# Mutating a nanobody against a Dietzia flavin-dependent oxidoreductase

The target was a flavin-dependent oxidoreductase of the luciferase-like monooxygenase (LLM) class, from an unclassified Dietzia.

Target sequence: TEAPTARIDKPQVMAGINVIVADTDEEAQREFTTLQQMFLDLRAGRRRKIQPPVDPAQFAGSSPGMLEISAVGSPETVKAQLDEFVERTGADELITVTYAFDPAVRNRSIELLAELWF

Starting nanobody: QVQLQESGGGLVQAGGSLRLSCAASGNIDDIIAMGWYRQAPGKERELVASISIRGKTEYADSVKGRFTISRDNAKNTVYLQMNSLKPEDTAVYYCAALDARSPPNRLGRRGMFNYWGQGTQVTVSS

The predicted pose of the binder on its target:
Amino acid sequence: TEAPTARIDKPQVMAGINVIVADTDEEAQREFTTLQQMFLDLRAGRRRKIQPPVDPAQFAGSSPGMLEISAVGSPETVKAQLDEFVERTGADELITVTYAFDPAVRNRSIELLAELWF
Amino acid sequence: QVQLQESGGGLVQAGGSLRLSCAASGNIDDIIAMGWYRQAPGKERELVASISIRGKTEYADSVKGRFTISRDNAKNTVYLQMNSLKPEDTAVYYCAALDARSPPNRLGRRGMFNYWGQGTQVTVSS
């Protein structure tokens, strides 16, 4: 069909967020380090291929960057983080991006995100 | 790319039943969820039922107990069994699918579905 979406009576608010969902919070934090490394490389003017995960302790006390908003954790943790984000932003829809070194991890994160959002 | 073909719509009297089918074809190995949405004239499209690859089902409150979503993996087909139909079930019903390899970049009331069928009309007369 040409127009599967109904017209909305009030403005549509969309907000962006990085998402990594894994079976546990610990696993998700480890996978998140790929994005954290990318931001450090960007700040340093370093150009590298996407990097594998590292020990999250390397980023203790640092932020993922002021331009990045992220939800990271088990399905339960991420659901709570997304609910808070929606409340804070007033978003009607979220635009999500998943950065993961291993495509299988990326696909698993997307599967878990879809399940938690149903 | 995924193509979705709905069938099974039509005219039925209140209290009757219909079974909608949605056959998926194309690059379907990475479909991780499918669902049915409906849209009545002048109303917003709404989720009716969904089923994930892991078997988790969701239903709109208005159809719980009357509608059943199921999946036949061998045929790559999803069904919506609609029983005890009411005039308010009249709508165009759309099949939808989520492909794990296509980046899902929008989460909203319509979930993460990124492929849609053309729709099939269901009309329930009183």

The site combined strand residues (Met14 and Glu93 to Val97), a helical stretch from Arg106 to Trp117, and the loop residues Gln12, Thr98, Tyr99 and Phe118. Numbering is sequential along each chain and follows no antibody scheme. All structures and changes in binding described here were predicted by computation, and none was measured. Each trial made one mutation in the working design, the best nanobody up to that point, and was compared with it.

1. Leucine in place of Arg54, in CDR2, lowered predicted affinity. The arginine had formed a salt bridge with target Glu111, despite lying near the positive charge of target Arg108. With leucine, the nanobody could not be placed reliably on the target. The salt bridge was probably worth more than any relief from repulsion, and the starting nanobody remained the working design.

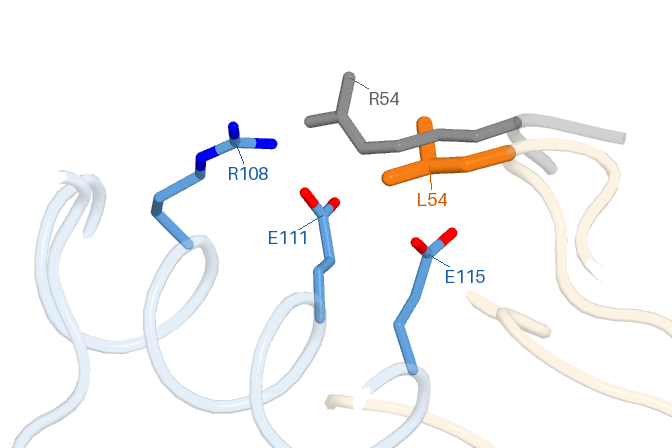
Leucine in place of Arg54, with target Arg108, Glu111 and Glu115; in the close-ups the old side chain is gray, the new one orange and target residues blue. Each close-up shows one of several predicted models, with close polar atoms joined by dashes; the description keeps to bonds found in a majority of the models.

2. Threonine in place of Gly108, in CDR3, gave much higher predicted affinity and was carried forward. The backbone hydrogen bond to target Trp117 persisted, and the new side chain rested against target Glu93. In CDR1, binder Asp30 also gained a hydrogen bond to target Asn107. The added contacts may explain the gain, and replacing a flexible glycine may also have steadied the loop.

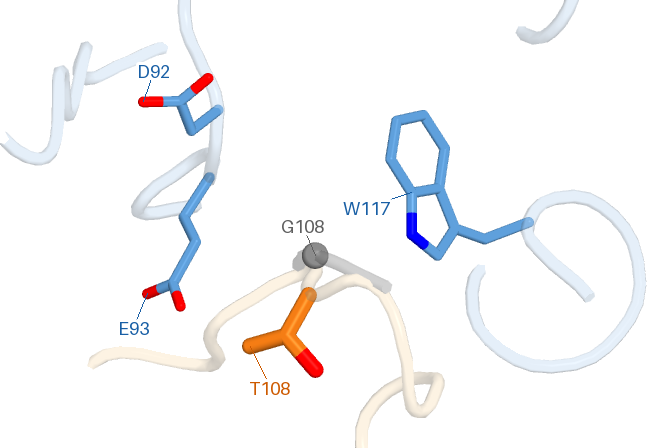
Threonine in place of Gly108, with target Asp92, Glu93 and Trp117.

3. With lysine in place of Ser52, in CDR2, predicted affinity was much lower, so serine stayed. Its hydroxyl had made a hydrogen bond to target Glu111, whereas the mutant yielded no trustworthy complex. Lysine might seem a natural partner for glutamate, but its long side chain may not have fitted where serine did.

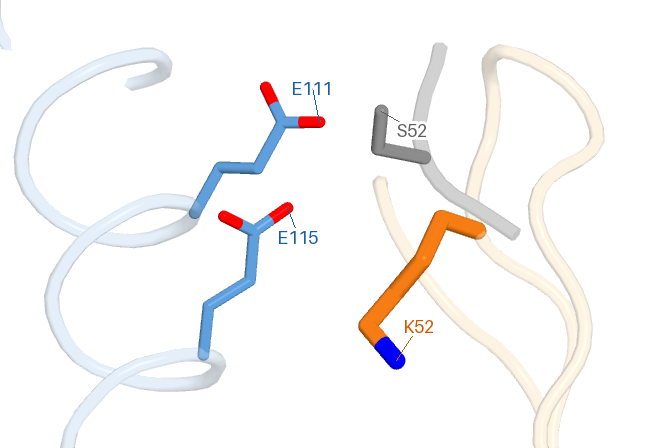
Lysine in place of Ser52, with target Glu111 and Glu115.

4. Serine in place of Arg101, in CDR3, raised predicted affinity and joined the working design. Both residues only grazed target Arg106, but that arginine now formed a salt bridge with binder Asp30, and binder Ala100 settled against target Asn107. Binder Leu47 lost its contact with target Phe118, and binder Lys56 its salt bridge with target Glu115. Removing a bulky positive group beside target Arg106 plausibly let this end of the interface close.

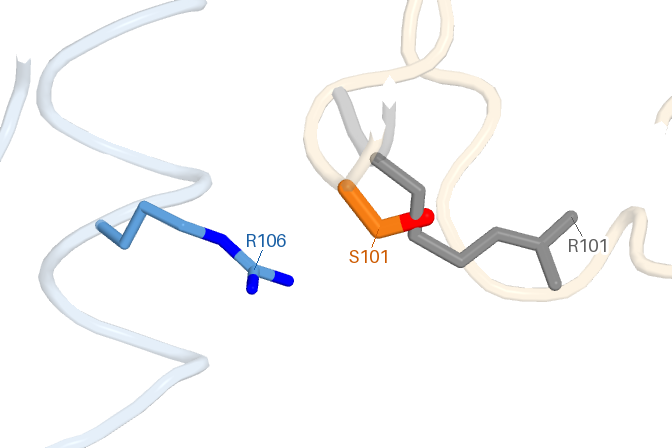
Serine in place of Arg101, with target Arg106.

5. Serine in place of Asp30, in CDR1, brought predicted affinity down and was dropped. Aspartate had held target Arg106 by a salt bridge and target Asn107 by a hydrogen bond, while serine made no lasting contact. Binder Leu98 and Ala100 also lost their packing on the helix. Contacts with target Glu115 and Phe118 returned without making up the difference, which suggested that the other end of the helix mattered more.

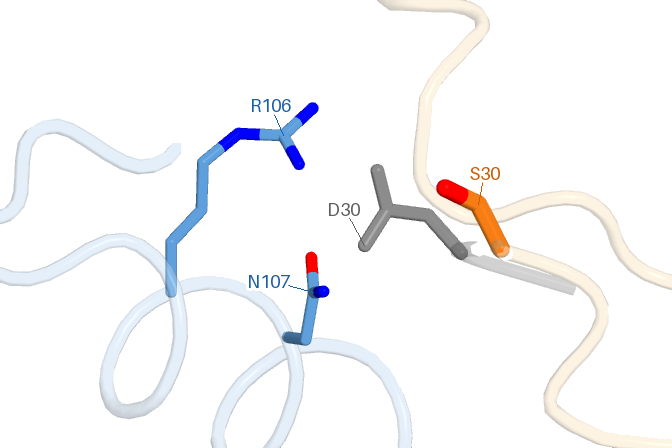
Serine in place of Asp30, with target Arg106 and Asn107.

6. Lysine in place of Arg54 gave lower predicted affinity, and arginine was retained. Lysine kept the salt bridge and packing with target Glu111, but it no longer packed against target Arg108 while still lying near its charge. Binder Asn105 also lost contact with target Ile110. Taken with the leucine result, this suggested that the position needed both a positive charge and arginine's broad, flat guanidinium group.

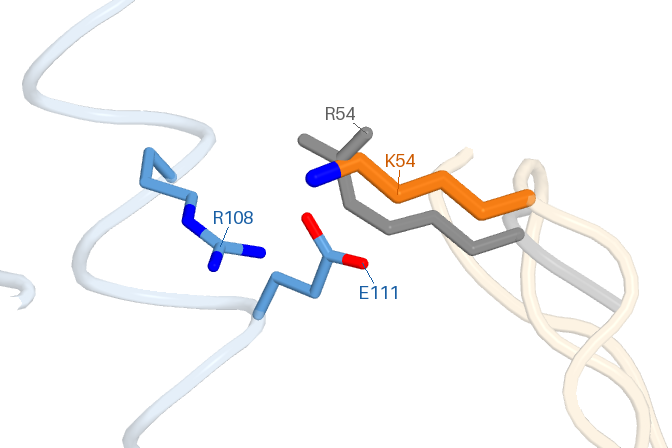
Lysine in place of Arg54, with target Arg108 and Glu111.

7. With lysine in place of Leu107, in CDR3, predicted affinity fell steeply, and the mutation was discarded. Leucine had paired its backbone with that of target Leu94 and nestled its side chain among target Leu94, Thr96, Leu113 and Trp117. No convincing bound arrangement emerged for lysine. Burying a charge in this largely hydrophobic patch between strand and helix was probably too costly.

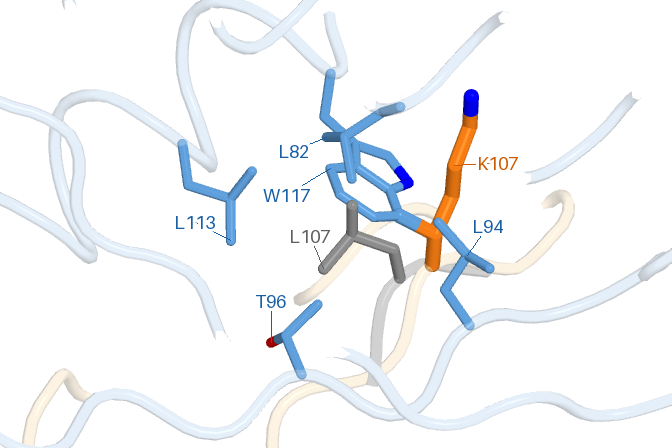
Lysine in place of Leu107, with target Leu82, Leu94, Thr96, Leu113 and Trp117.

8. Tyrosine in place of Arg109, in CDR3, made predicted affinity much lower and was not kept. The arginine had no persistent partner on the target, yet the mutant's placement became uncertain. The contacts did not explain this, although an effect on the shape of the loop was possible.

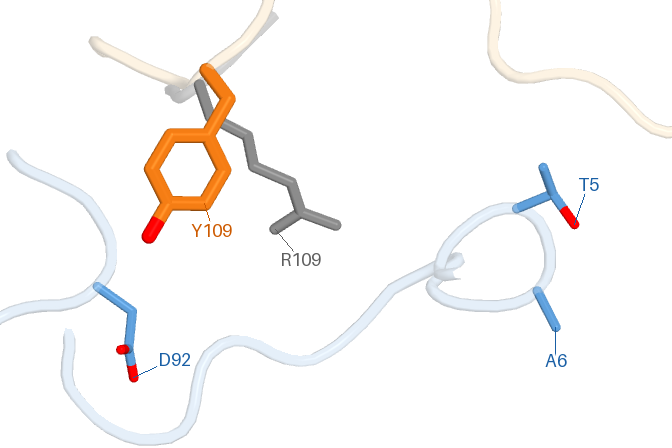
Tyrosine in place of Arg109, with target Thr5, Ala6 and Asp92.

9. Methionine in place of the binder's Arg106, in CDR3, lowered predicted affinity, leaving the working design as it was. The salt bridge to target Glu93 gave way to packing against target Met14 and Ile95. Methionine thus found suitably nonpolar neighbours, but they apparently offered less than the charge pair had.

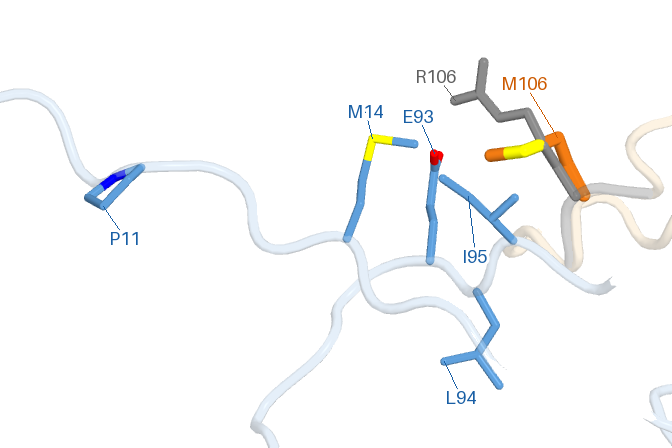
Methionine in place of binder Arg106, with target Pro11, Met14, Glu93, Leu94 and Ile95.

10. With alanine in place of Ile53, in CDR2, predicted affinity was lower, so isoleucine stayed. It had only brushed target Glu111. Alanine lost that touch, while binder Lys56 regained its salt bridge with target Glu115. These changes hardly accounted for the decline, and the larger side chain may instead have helped to support CDR2.

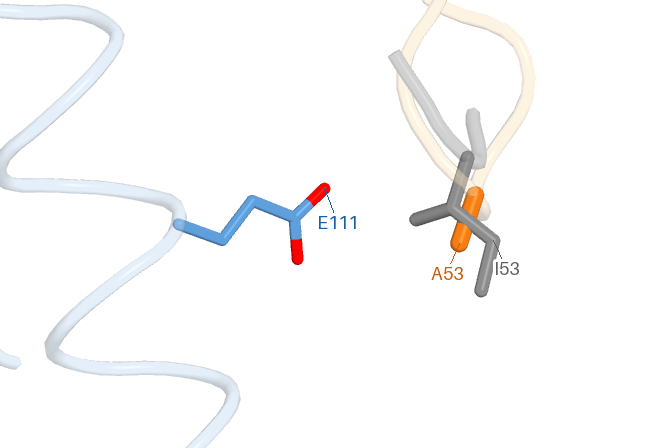
Alanine in place of Ile53, with target Glu111.

11. Histidine in place of Asn105, in CDR3, gave higher predicted affinity and was adopted. Both residues hydrogen-bonded through their backbone to target Thr96 and lay against target Ile110, so the contacts offered no clear reason. The imidazole ring may have covered the isoleucine better than the smaller amide did.

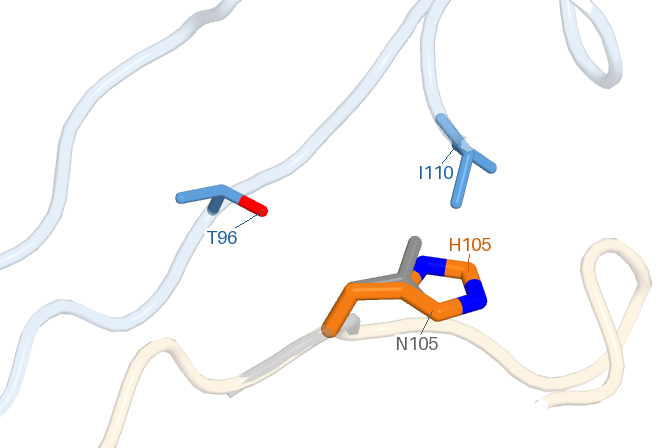
Histidine in place of Asn105, with target Thr96 and Ile110.

12. Valine in place of Ala100, in CDR3, left predicted affinity about the same, and alanine was kept. Valine preserved the packing against target Asn107, reached target Ile110 and added a backbone hydrogen bond to target Arg106. However, binder Asp30 lost its salt bridge to target Arg106 and its hydrogen bond to target Asn107. The gains and losses appeared to cancel.

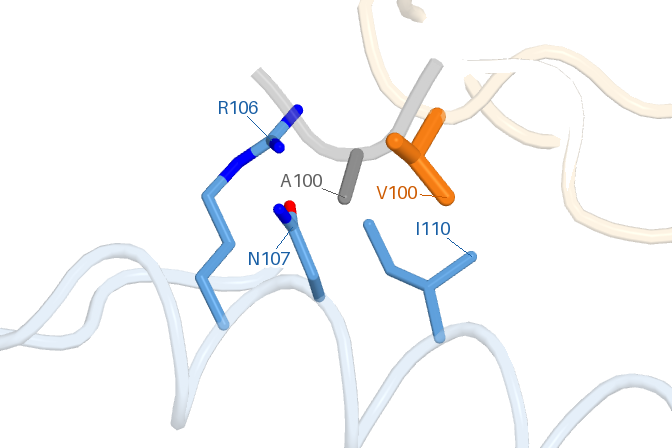
Valine in place of Ala100, with target Arg106, Asn107 and Ile110.

13. With glutamate in place of Pro104, in CDR3, predicted affinity rose, and the mutant became the working design. Proline had packed against target Ile95, whereas glutamate only skimmed target Ile95, Thr96 and Val97. Nearby, binder Pro103 gained a backbone-to-backbone hydrogen bond with target Thr98, and binder Ala100 gained a backbone hydrogen bond to target Arg106 and packing against target Ile110. Since glutamate formed no salt bridge with the target, the benefit probably came from releasing proline's constraint on the loop.

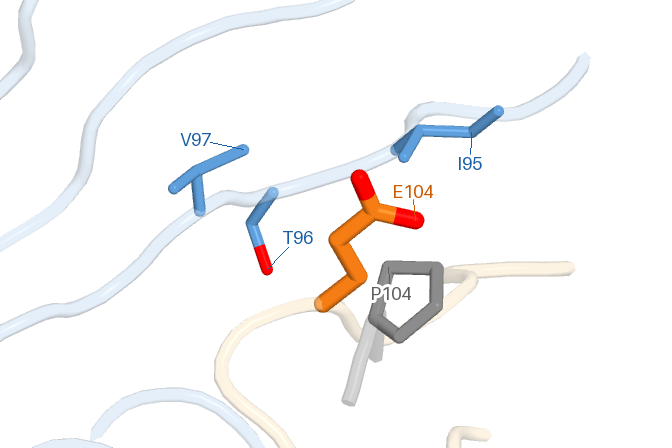
Glutamate in place of Pro104, with target Ile95, Thr96 and Val97.

14. Proline in place of Glu58, in CDR2, made no appreciable difference to predicted affinity and was not taken up. Glu58 had touched target Phe118 in the starting complex, but by this stage neither it nor the proline engaged the target consistently. That likely explained why so different a residue was tolerated.

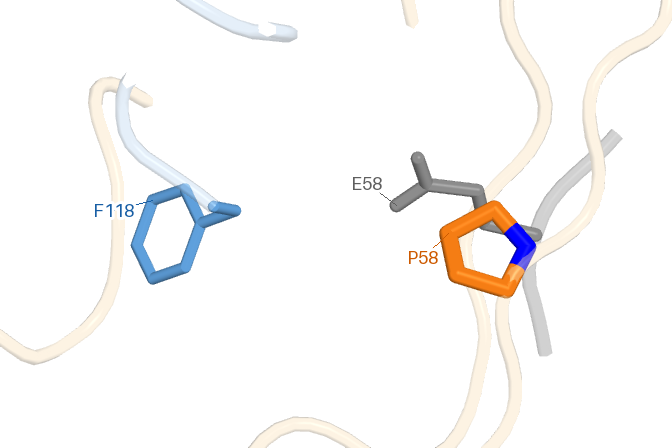
Proline in place of Glu58, with target Phe118.

15. Asparagine in place of Ala100 gave much lower predicted affinity and was rejected. It added hydrogen bonds to target Arg106 and Asn107, while binder Asp30 lost its hold on both. New contacts from binder Lys56 to target Glu115 and from binder Arg106 to target Ile95 did not compensate. Valine had also cost Asp30 its contacts without such a penalty, so that loss alone was not a sufficient explanation. Perhaps valine repaid it through nonpolar packing, whereas the amide was costly to strip of water beside target Ile110.

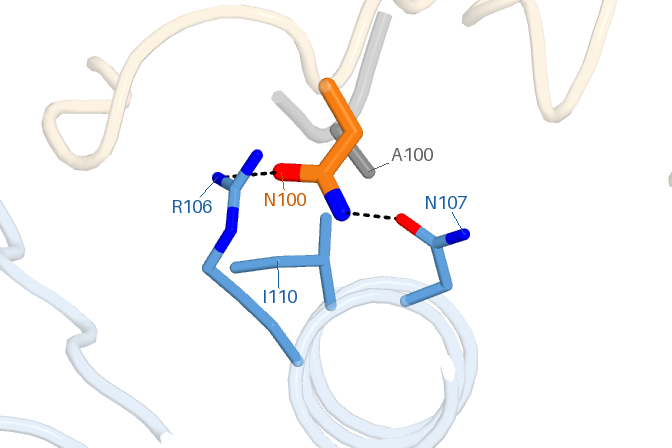
Asparagine in place of Ala100, with target Arg106, Asn107 and Ile110.

16. With histidine in place of Thr108, predicted affinity was essentially unchanged, so threonine remained. Histidine still packed against target Glu93 and added a hydrogen bond to it, but the backbone hydrogen bond to target Trp117 disappeared. Binder Leu107 and Met112 both picked up contact with target Phe118. This looked like an even exchange, consistent with either side chain supplying a contact to Glu93 that glycine could not.

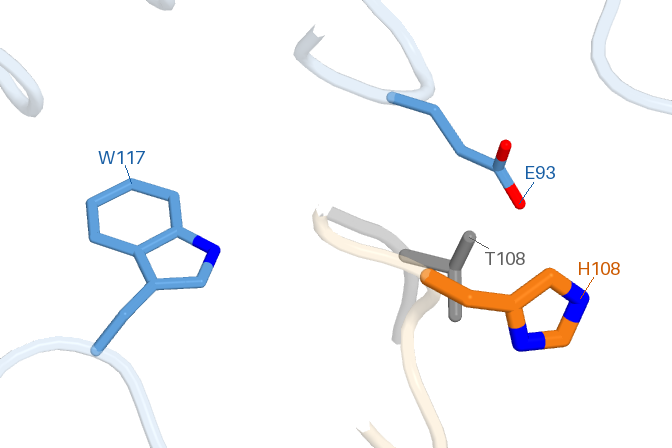
Histidine in place of Thr108, with target Glu93 and Trp117.

The best design overall carried serine in place of Arg101, glutamate in place of Pro104, histidine in place of Asn105 and threonine in place of Gly108, all in CDR3. Its predicted affinity was much higher than that of the starting nanobody, and its interface was modelled with confidence.

Final nanobody: QVQLQESGGGLVQAGGSLRLSCAASGNIDDIIAMGWYRQAPGKERELVASISIRGKTEYADSVKGRFTISRDNAKNTVYLQMNSLKPEDTAVYYCAALDASSPEHRLTRRGMFNYWGQGTQVTVSS

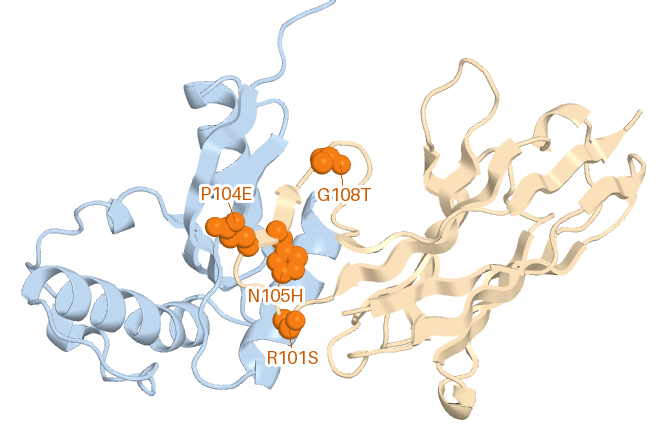
The whole final complex, with the target pale blue, the binder pale orange and the side chains that differ from the start as orange spheres.

Against this target, the predictions favor a CDR3 whose backbone pairs with target Leu94, Thr96 and Thr98, through binder positions 107, 105 and 103 respectively. Along that stretch they favor leucine at 107 for the hydrophobic patch, arginine at 106 for target Glu93, histidine at 105 against target Ile110, and threonine or histidine at 108. Glutamate is preferred to proline at 104, probably for its freer backbone.

On the helix, they favor binder Asp30 facing target Arg106 and Asn107, with a small nonpolar residue at binder position 100 and serine rather than arginine at 101. Binder Ile32, Leu98 and Met112 supply further packing. CDR2 is best served by serine at 52, isoleucine at 53 and arginine at 54, the last pairing with target Glu111.

The predictions argue against a charge at binder position 107, lysine at 52, asparagine at 100, tyrosine at 109, and trading the salt bridges at 30, 54 or 106 for neutral side chains. Extra contacts with target Glu115 or Phe118 never came with higher predicted affinity, so they appear a poor reason to give up any of these interactions.